# Editing a minibinder against the 26 kDa periplasmic immunogenic protein of Brucella abortus

Target sequence: QENQMTTQPARIAVTGEGMMTASPDMAILNLSVLRQAKTAREAMTANNEAMTKVLDAMKKAGIEDRDLQTGGIDIQPIYVYPDDKNNLKEPTITGYSVSTSLTVRVRELANVGKILDESVTLGVNQGGDLNLVNDNPSAVINEARKRAVANAIAKAKTLADAAGVGLGRVVEISELSRPPMPMPIARGQFRTMLAAAPDNSVPIAAGENSYNVSVNVVFEIK

Starting minibinder: SRIEMLRRRDARLSARFARAIEKPRELRRENDKRMDEEPQRIVRKQDRLFAQMFRVKVELVREEEQ

The target surface of interest combines helical residues, including V112, L116, D117 and V120, with strand residues such as L130 and L132 and a loop carrying S23 and P24. The 66-residue binder has two helices joined by a loop.

All structures and outcomes here are computed, not measured. Each round edits the reference, meaning the best design so far, and edits carry forward only when their variant replaces it.

## Round 1: A18E+Q40R

Predicted binding for A18E+Q40R seems as poor as for the starting reference. The edits add a charge to each helix, but neither design can be placed reliably on the target.

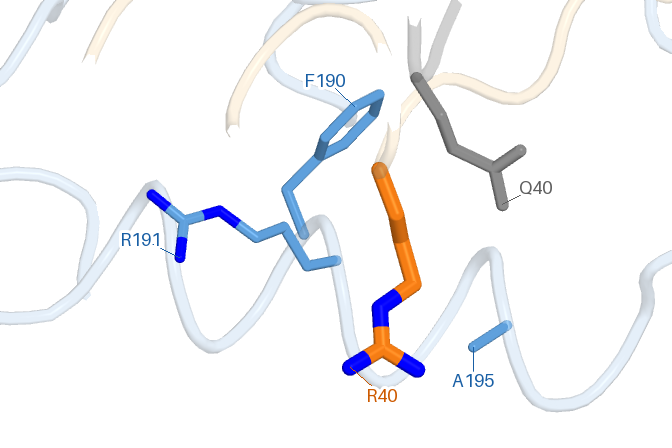
Q40R near target F190, R191 and A195, with the old side chain gray, the new one orange and target residues blue. Only one of the repeated predictions is pictured each time, with dashes for its possible hydrogen bonds; some don't hold up in repeat predictions, and the text doesn't count them.

## Round 2: Q46L+F50S

Benchmarked against the reference, Q46L+F50S ranks equally poorly for predicted binding. Helix 2 gains a leucine and loses an aromatic ring, and its placement stays uncertain.

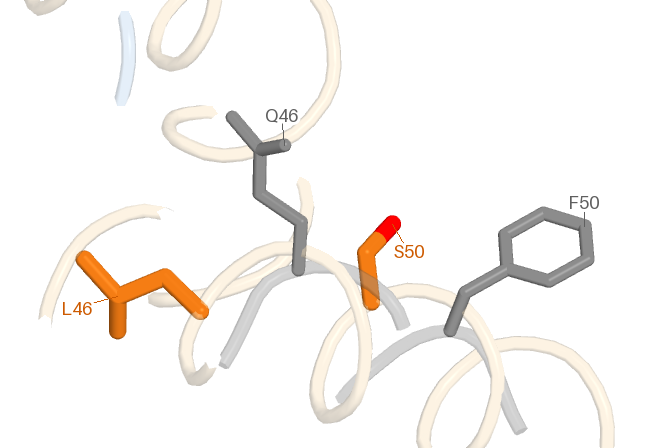
Q46L+F50S, with the old binder overlaid on the new pose and no target residue close enough to draw.

## Round 3: V43W

Checked in silico, V43W looks like a wash. A much larger hydrophobic side chain on helix 2 yields no dependable binding mode.

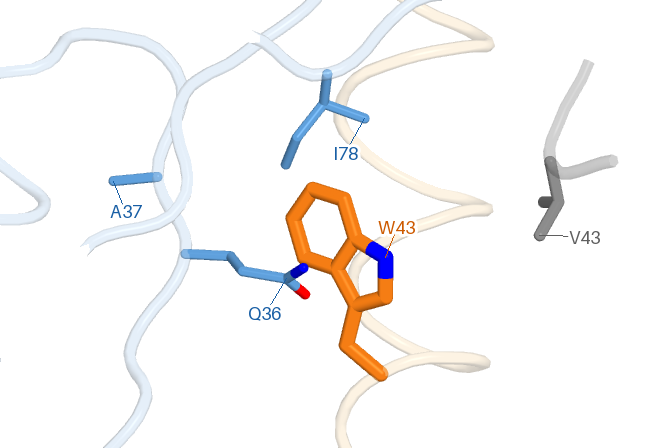
V43W near target Q36, A37 and I78, with the old binder overlaid.

## Round 4: R28A+F50Y

Modelled binding for R28A+F50Y seems just as weak as for the reference. Removing a helix 1 charge and adding a helix 2 hydroxyl leaves the interface undefined.

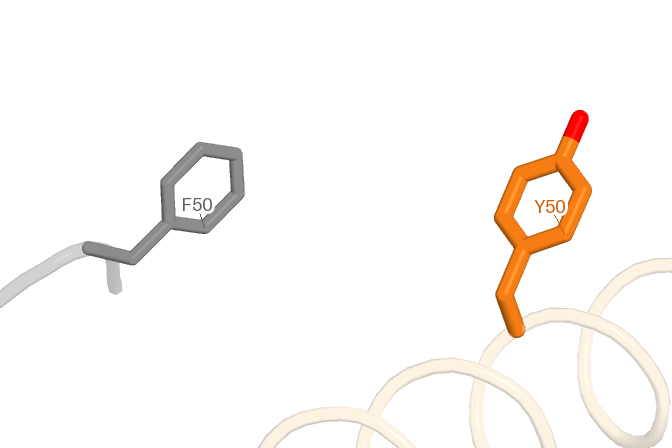
F50Y, with the old binder overlaid and no target residue within drawing range.

## Round 5: Q46W

Against the reference, Q46W ranks equally low for predicted binding. Tryptophan at this helix 2 position also fails to settle the binder.

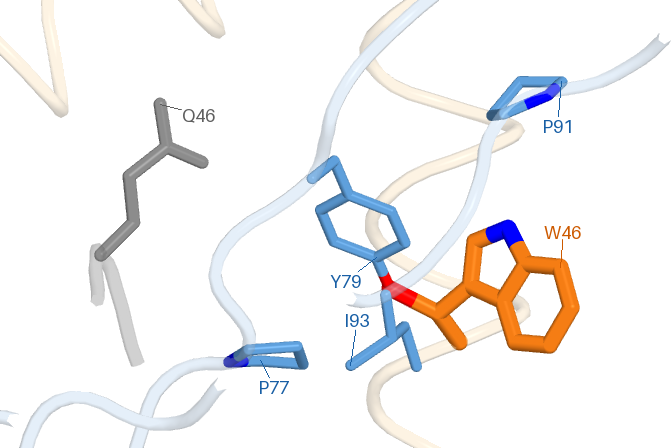
Q46W near target P77, Y79, P91 and I93, with the old binder overlaid.

## Round 6: M35F+K57E

In silico, M35F+K57E looks no better than the reference. An aromatic in the loop and a charge reversal on helix 2 produce no trustworthy contacts.

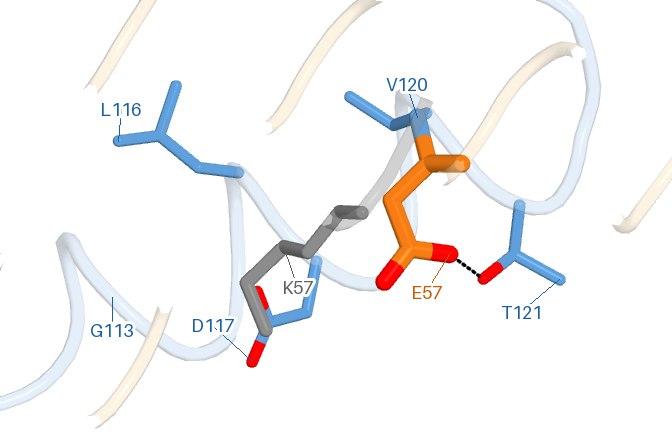
K57E near target L116, D117, V120 and T121.

## Round 7: P24N+R25Y

Computed binding for P24N+R25Y stays at the reference's low level. Replacing proline can help a helix form, but these helix 1 edits leave the pose unresolved.

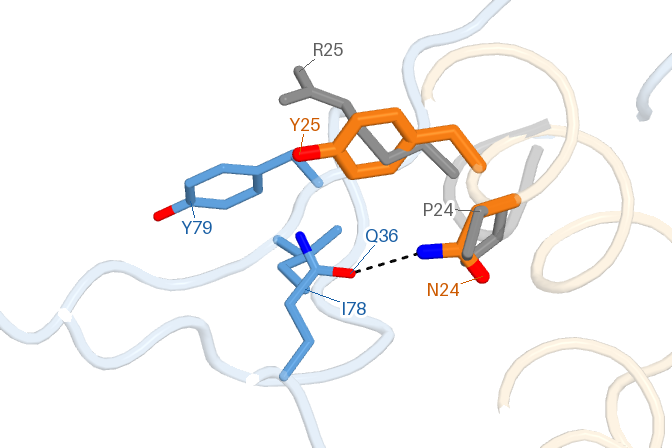
P24N+R25Y near target Q36, I78 and Y79, with the old binder overlaid.

## Round 8: D10F+R34A

Benchmarked against the reference, D10F+R34A ranks far higher for predicted binding and replaces it. The binder now has a credible pose, with F10 on helix 1 resting against target D117, while A34 in the loop makes no lasting contact.

Aspartate beside target D117 would put like charges together, so phenylalanine plausibly removes repulsion while adding packing surface. Losing the arginine may also matter, and neither edit is tested alone.

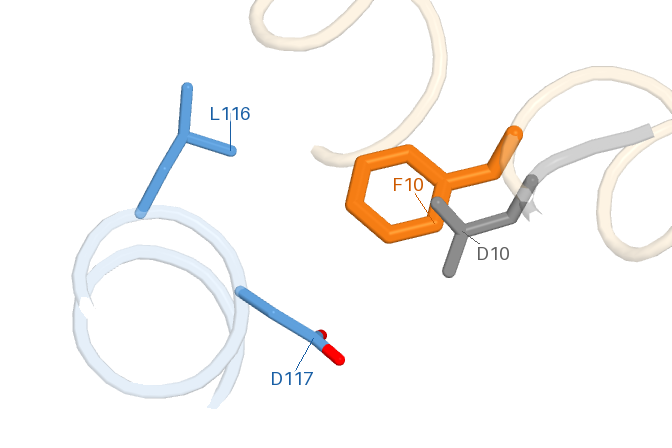
D10F beside target L116 and D117.

## Round 9: M35Y

Checked in silico, M35Y looks about even with the reference. This loop position grazes target A206 as methionine and A205 as tyrosine. The pose shifts: binder P39 gains target I204 and A205, and binder V43 trades target P184 for A206. The ring itself apparently finds little to hold.

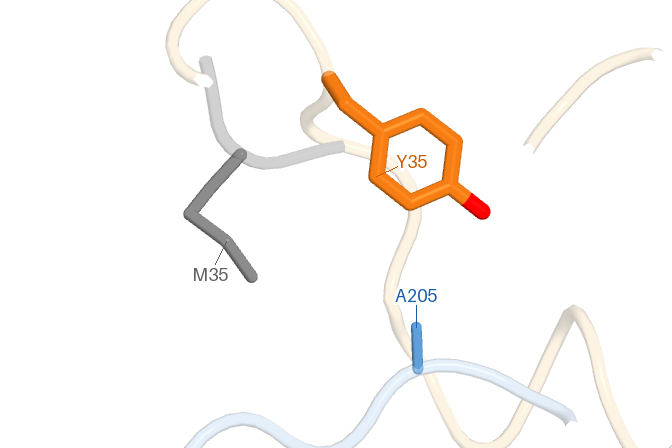
M35Y beside target A205, with the old binder overlaid.

## Round 10: E37R+F50Y

Predicted binding for E37R+F50Y seems roughly level with the reference. Loop position 37 has no stable partner with either charge. Although the pose moves, Y50 on helix 2 keeps the phenylalanine's contacts with target L29, V112, L116 and G128 through L130, suggesting that this largely hydrophobic patch has room for a hydroxyl.

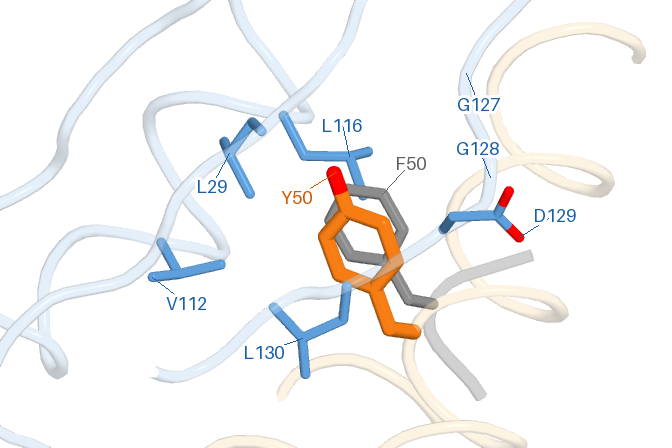
F50Y among target L29, V112, L116 and G127 through L130.

## Round 11: P39V+M53Y

P39V+M53Y ranks far below the reference for modelled binding. On helix 2, P39 lies against target I185, R187 and A206, and M53 against target L116; after the edits, no reliable pose remains. Valine may reshape the start of the helix, or tyrosine may crowd the interface, but the pair cannot be separated.

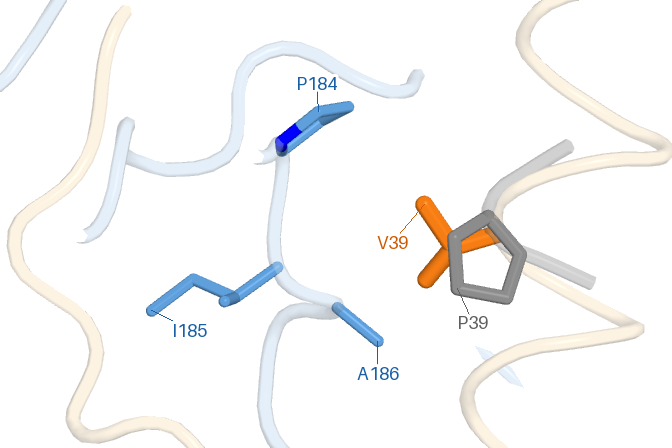
P39V near target P184, I185 and A186, with the old binder overlaid.

## Round 12: K33F

In silico, K33F looks like a slight upgrade and is carried forward. Neither lysine nor phenylalanine at this loop position touches the target consistently. The pose shifts, but the contacts do not explain the gain.

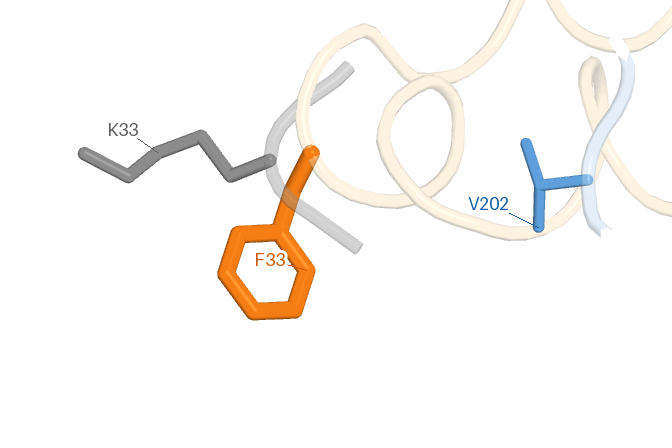
K33F near target V202.

## Round 13: V58S

Expected binding for V58S is about level with the reference. On helix 2, valine meets target V120 and N125, whereas the smaller, polar serine only brushes V120. As the binder moves, its F54 loses target G127 and G128, but its L27 and R28 gain backbone hydrogen bonds to target R187, perhaps compensating.

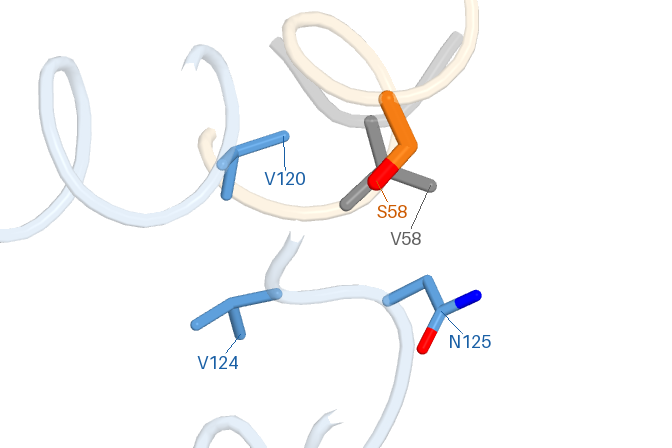
V58S near target V120, V124 and N125.

## Round 14: V61Y

Against the reference, V61Y ranks far lower for predicted binding. Valine near the end of helix 2 sits against target V120; with tyrosine, the binder's placement becomes uncertain. The ring is probably too bulky for this spot.

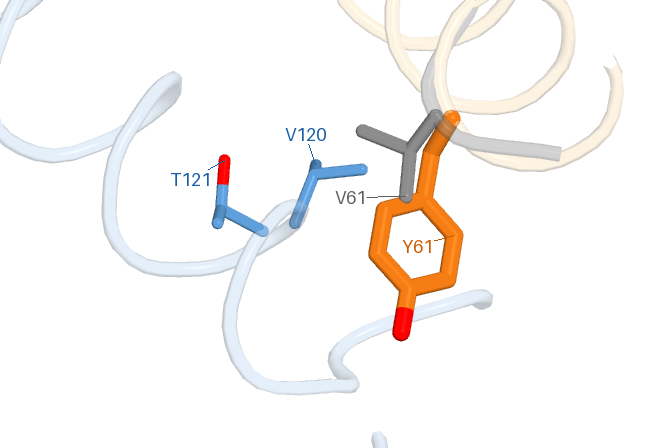
V61Y near target V120 and T121, with the old binder overlaid.

## Round 15: F50Y+V61I

Checked computationally, F50Y+V61I looks like a wash. Binder Y50 keeps its patch and adds target D129, while binder I61 keeps target V120 and adds T121. The shifted pose gains loop contacts but loses the hydrogen bond from binder K57 to target T121. Modest aliphatic growth at position 61 seems tolerable.

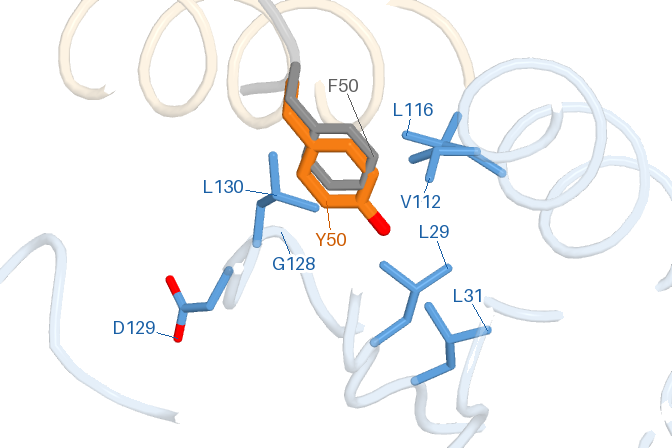
F50Y among target L29, V112, L116, D129 and L130.

## Round 16: F50A+F54M

Predicted binding for F50A+F54M seems far weaker than for the reference. Binder F50 covers its hydrophobic patch, and F54, a turn along helix 2, spans target L116, V120 and V124 through G128. Without the rings, no dependable pose survives. Together they likely anchor the helix, though their separate shares are unknown.

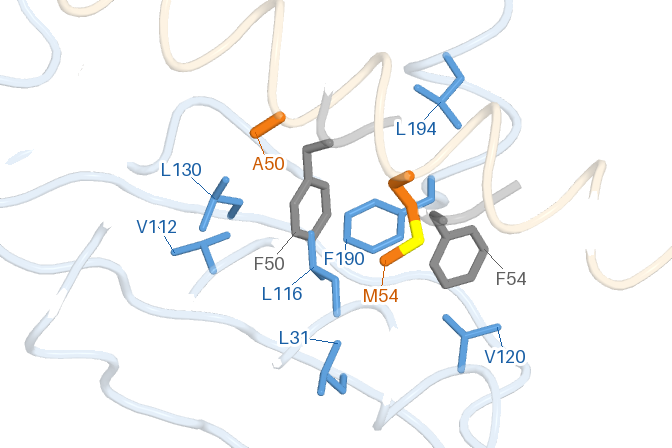
F50A+F54M near target V112, L116, V120 and L130.

## Round 17: D47M+F50M

Benchmarked against the reference, D47M+F50M ranks about equally for computed binding. On helix 2, D47 skims target L130, whereas M47 leans on target L132. Binder M50 keeps target V112 and L130 and adds L132, but gives up L29, L116 and G128. In the shifted pose, new nonpolar contacts may offset the missing ring.

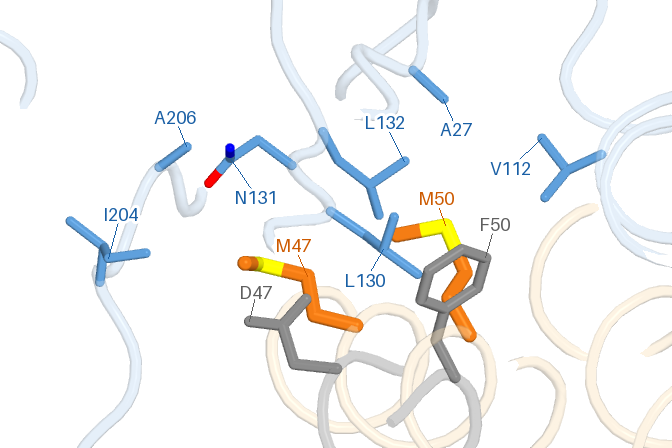
D47M+F50M near target V112, L130, N131 and L132.

## Round 18: P24L+M35Y

In silico, P24L+M35Y looks like an upgrade and becomes the reference. On helix 1, proline only grazes target S23; leucine makes a backbone hydrogen bond to it and rests against target P24. Loop position 35, previously without a steady partner, now meets target M19. The pose shifts, and binder R28 gains a salt bridge to target D25 and a hydrogen bond to the target S23 backbone, while binder K57 loses its hydrogen bond to target T121.

Replacing proline frees a backbone NH, which may help. M35Y alone is neutral in round 9, but on an earlier reference, so either edit could contribute here.

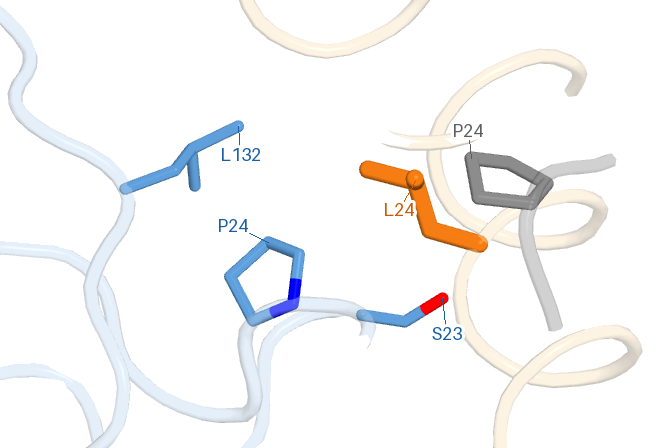
Binder P24L beside target S23, P24 and L132.

## Round 19: I21M+V43R

Modelled binding for I21M+V43R seems far weaker than for the reference. On helix 1, M21 keeps target L109 and adds V112 and L132. On helix 2, R43 keeps target P24 and L132, adding a salt bridge to E208 and a hydrogen bond to the A22 backbone.

Despite these gains, the salt bridges from binder R25 to target E108 and binder R28 to target D25 disappear. That loss, or the cost of placing arginine against nonpolar residues, may outweigh the new contacts.

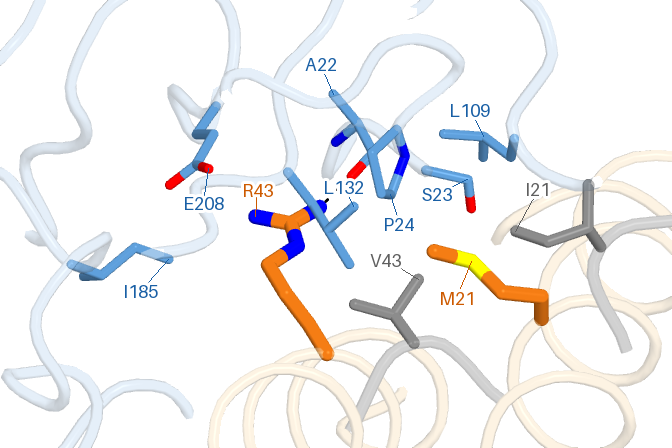
I21M+V43R near target A22, P24, L109, L132 and E208.

## The best design: D10F+P24L+K33F+R34A+M35Y

The round 18 variant leads the series, far above the start in predicted binding and with a confidently modelled interface.

Final sequence: SRIEMLRRRFARLSARFARAIEKLRELRRENDFAYDEEPQRIVRKQDRLFAQMFRVKVELVREEEQ

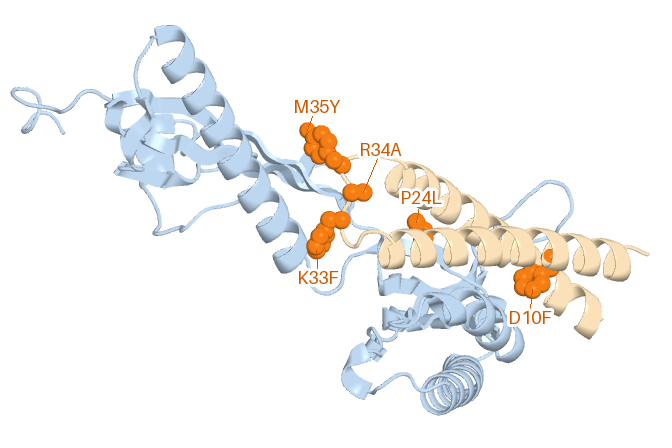
The final complex, with the target pale blue, the binder pale orange and side chains that differ from the start as orange spheres.

## What this target wants from a binder

The predictions favor a hydrophobic face over target V112, L116, V120 and L130. Binder F50 and F54 form its center, supported by F10, F17, M53, V58 and V61. Position 50 accepts tyrosine, or methionine alongside D47M. Position 58 tolerates serine, while 61 suits valine or isoleucine. Beside target D117, the favored designs carry an aromatic at binder position 10 instead of an acid.

Around this core, the best model pairs binder R25, R28 and K57 with target E108, D25 and D117, respectively. Binder I21, L24 and V43 supply aliphatic packing. In the binder's loop, aromatic F33 and Y35 cover target M20 and M19, and the A34 backbone hydrogen-bonds to target T21.

The predictions argue against tyrosine at binder position 61, removing both central rings, and the combinations P39V+M53Y and I21M+V43R. They favor preserving the hydrophobic core and its surrounding salt bridges over simply adding contacts.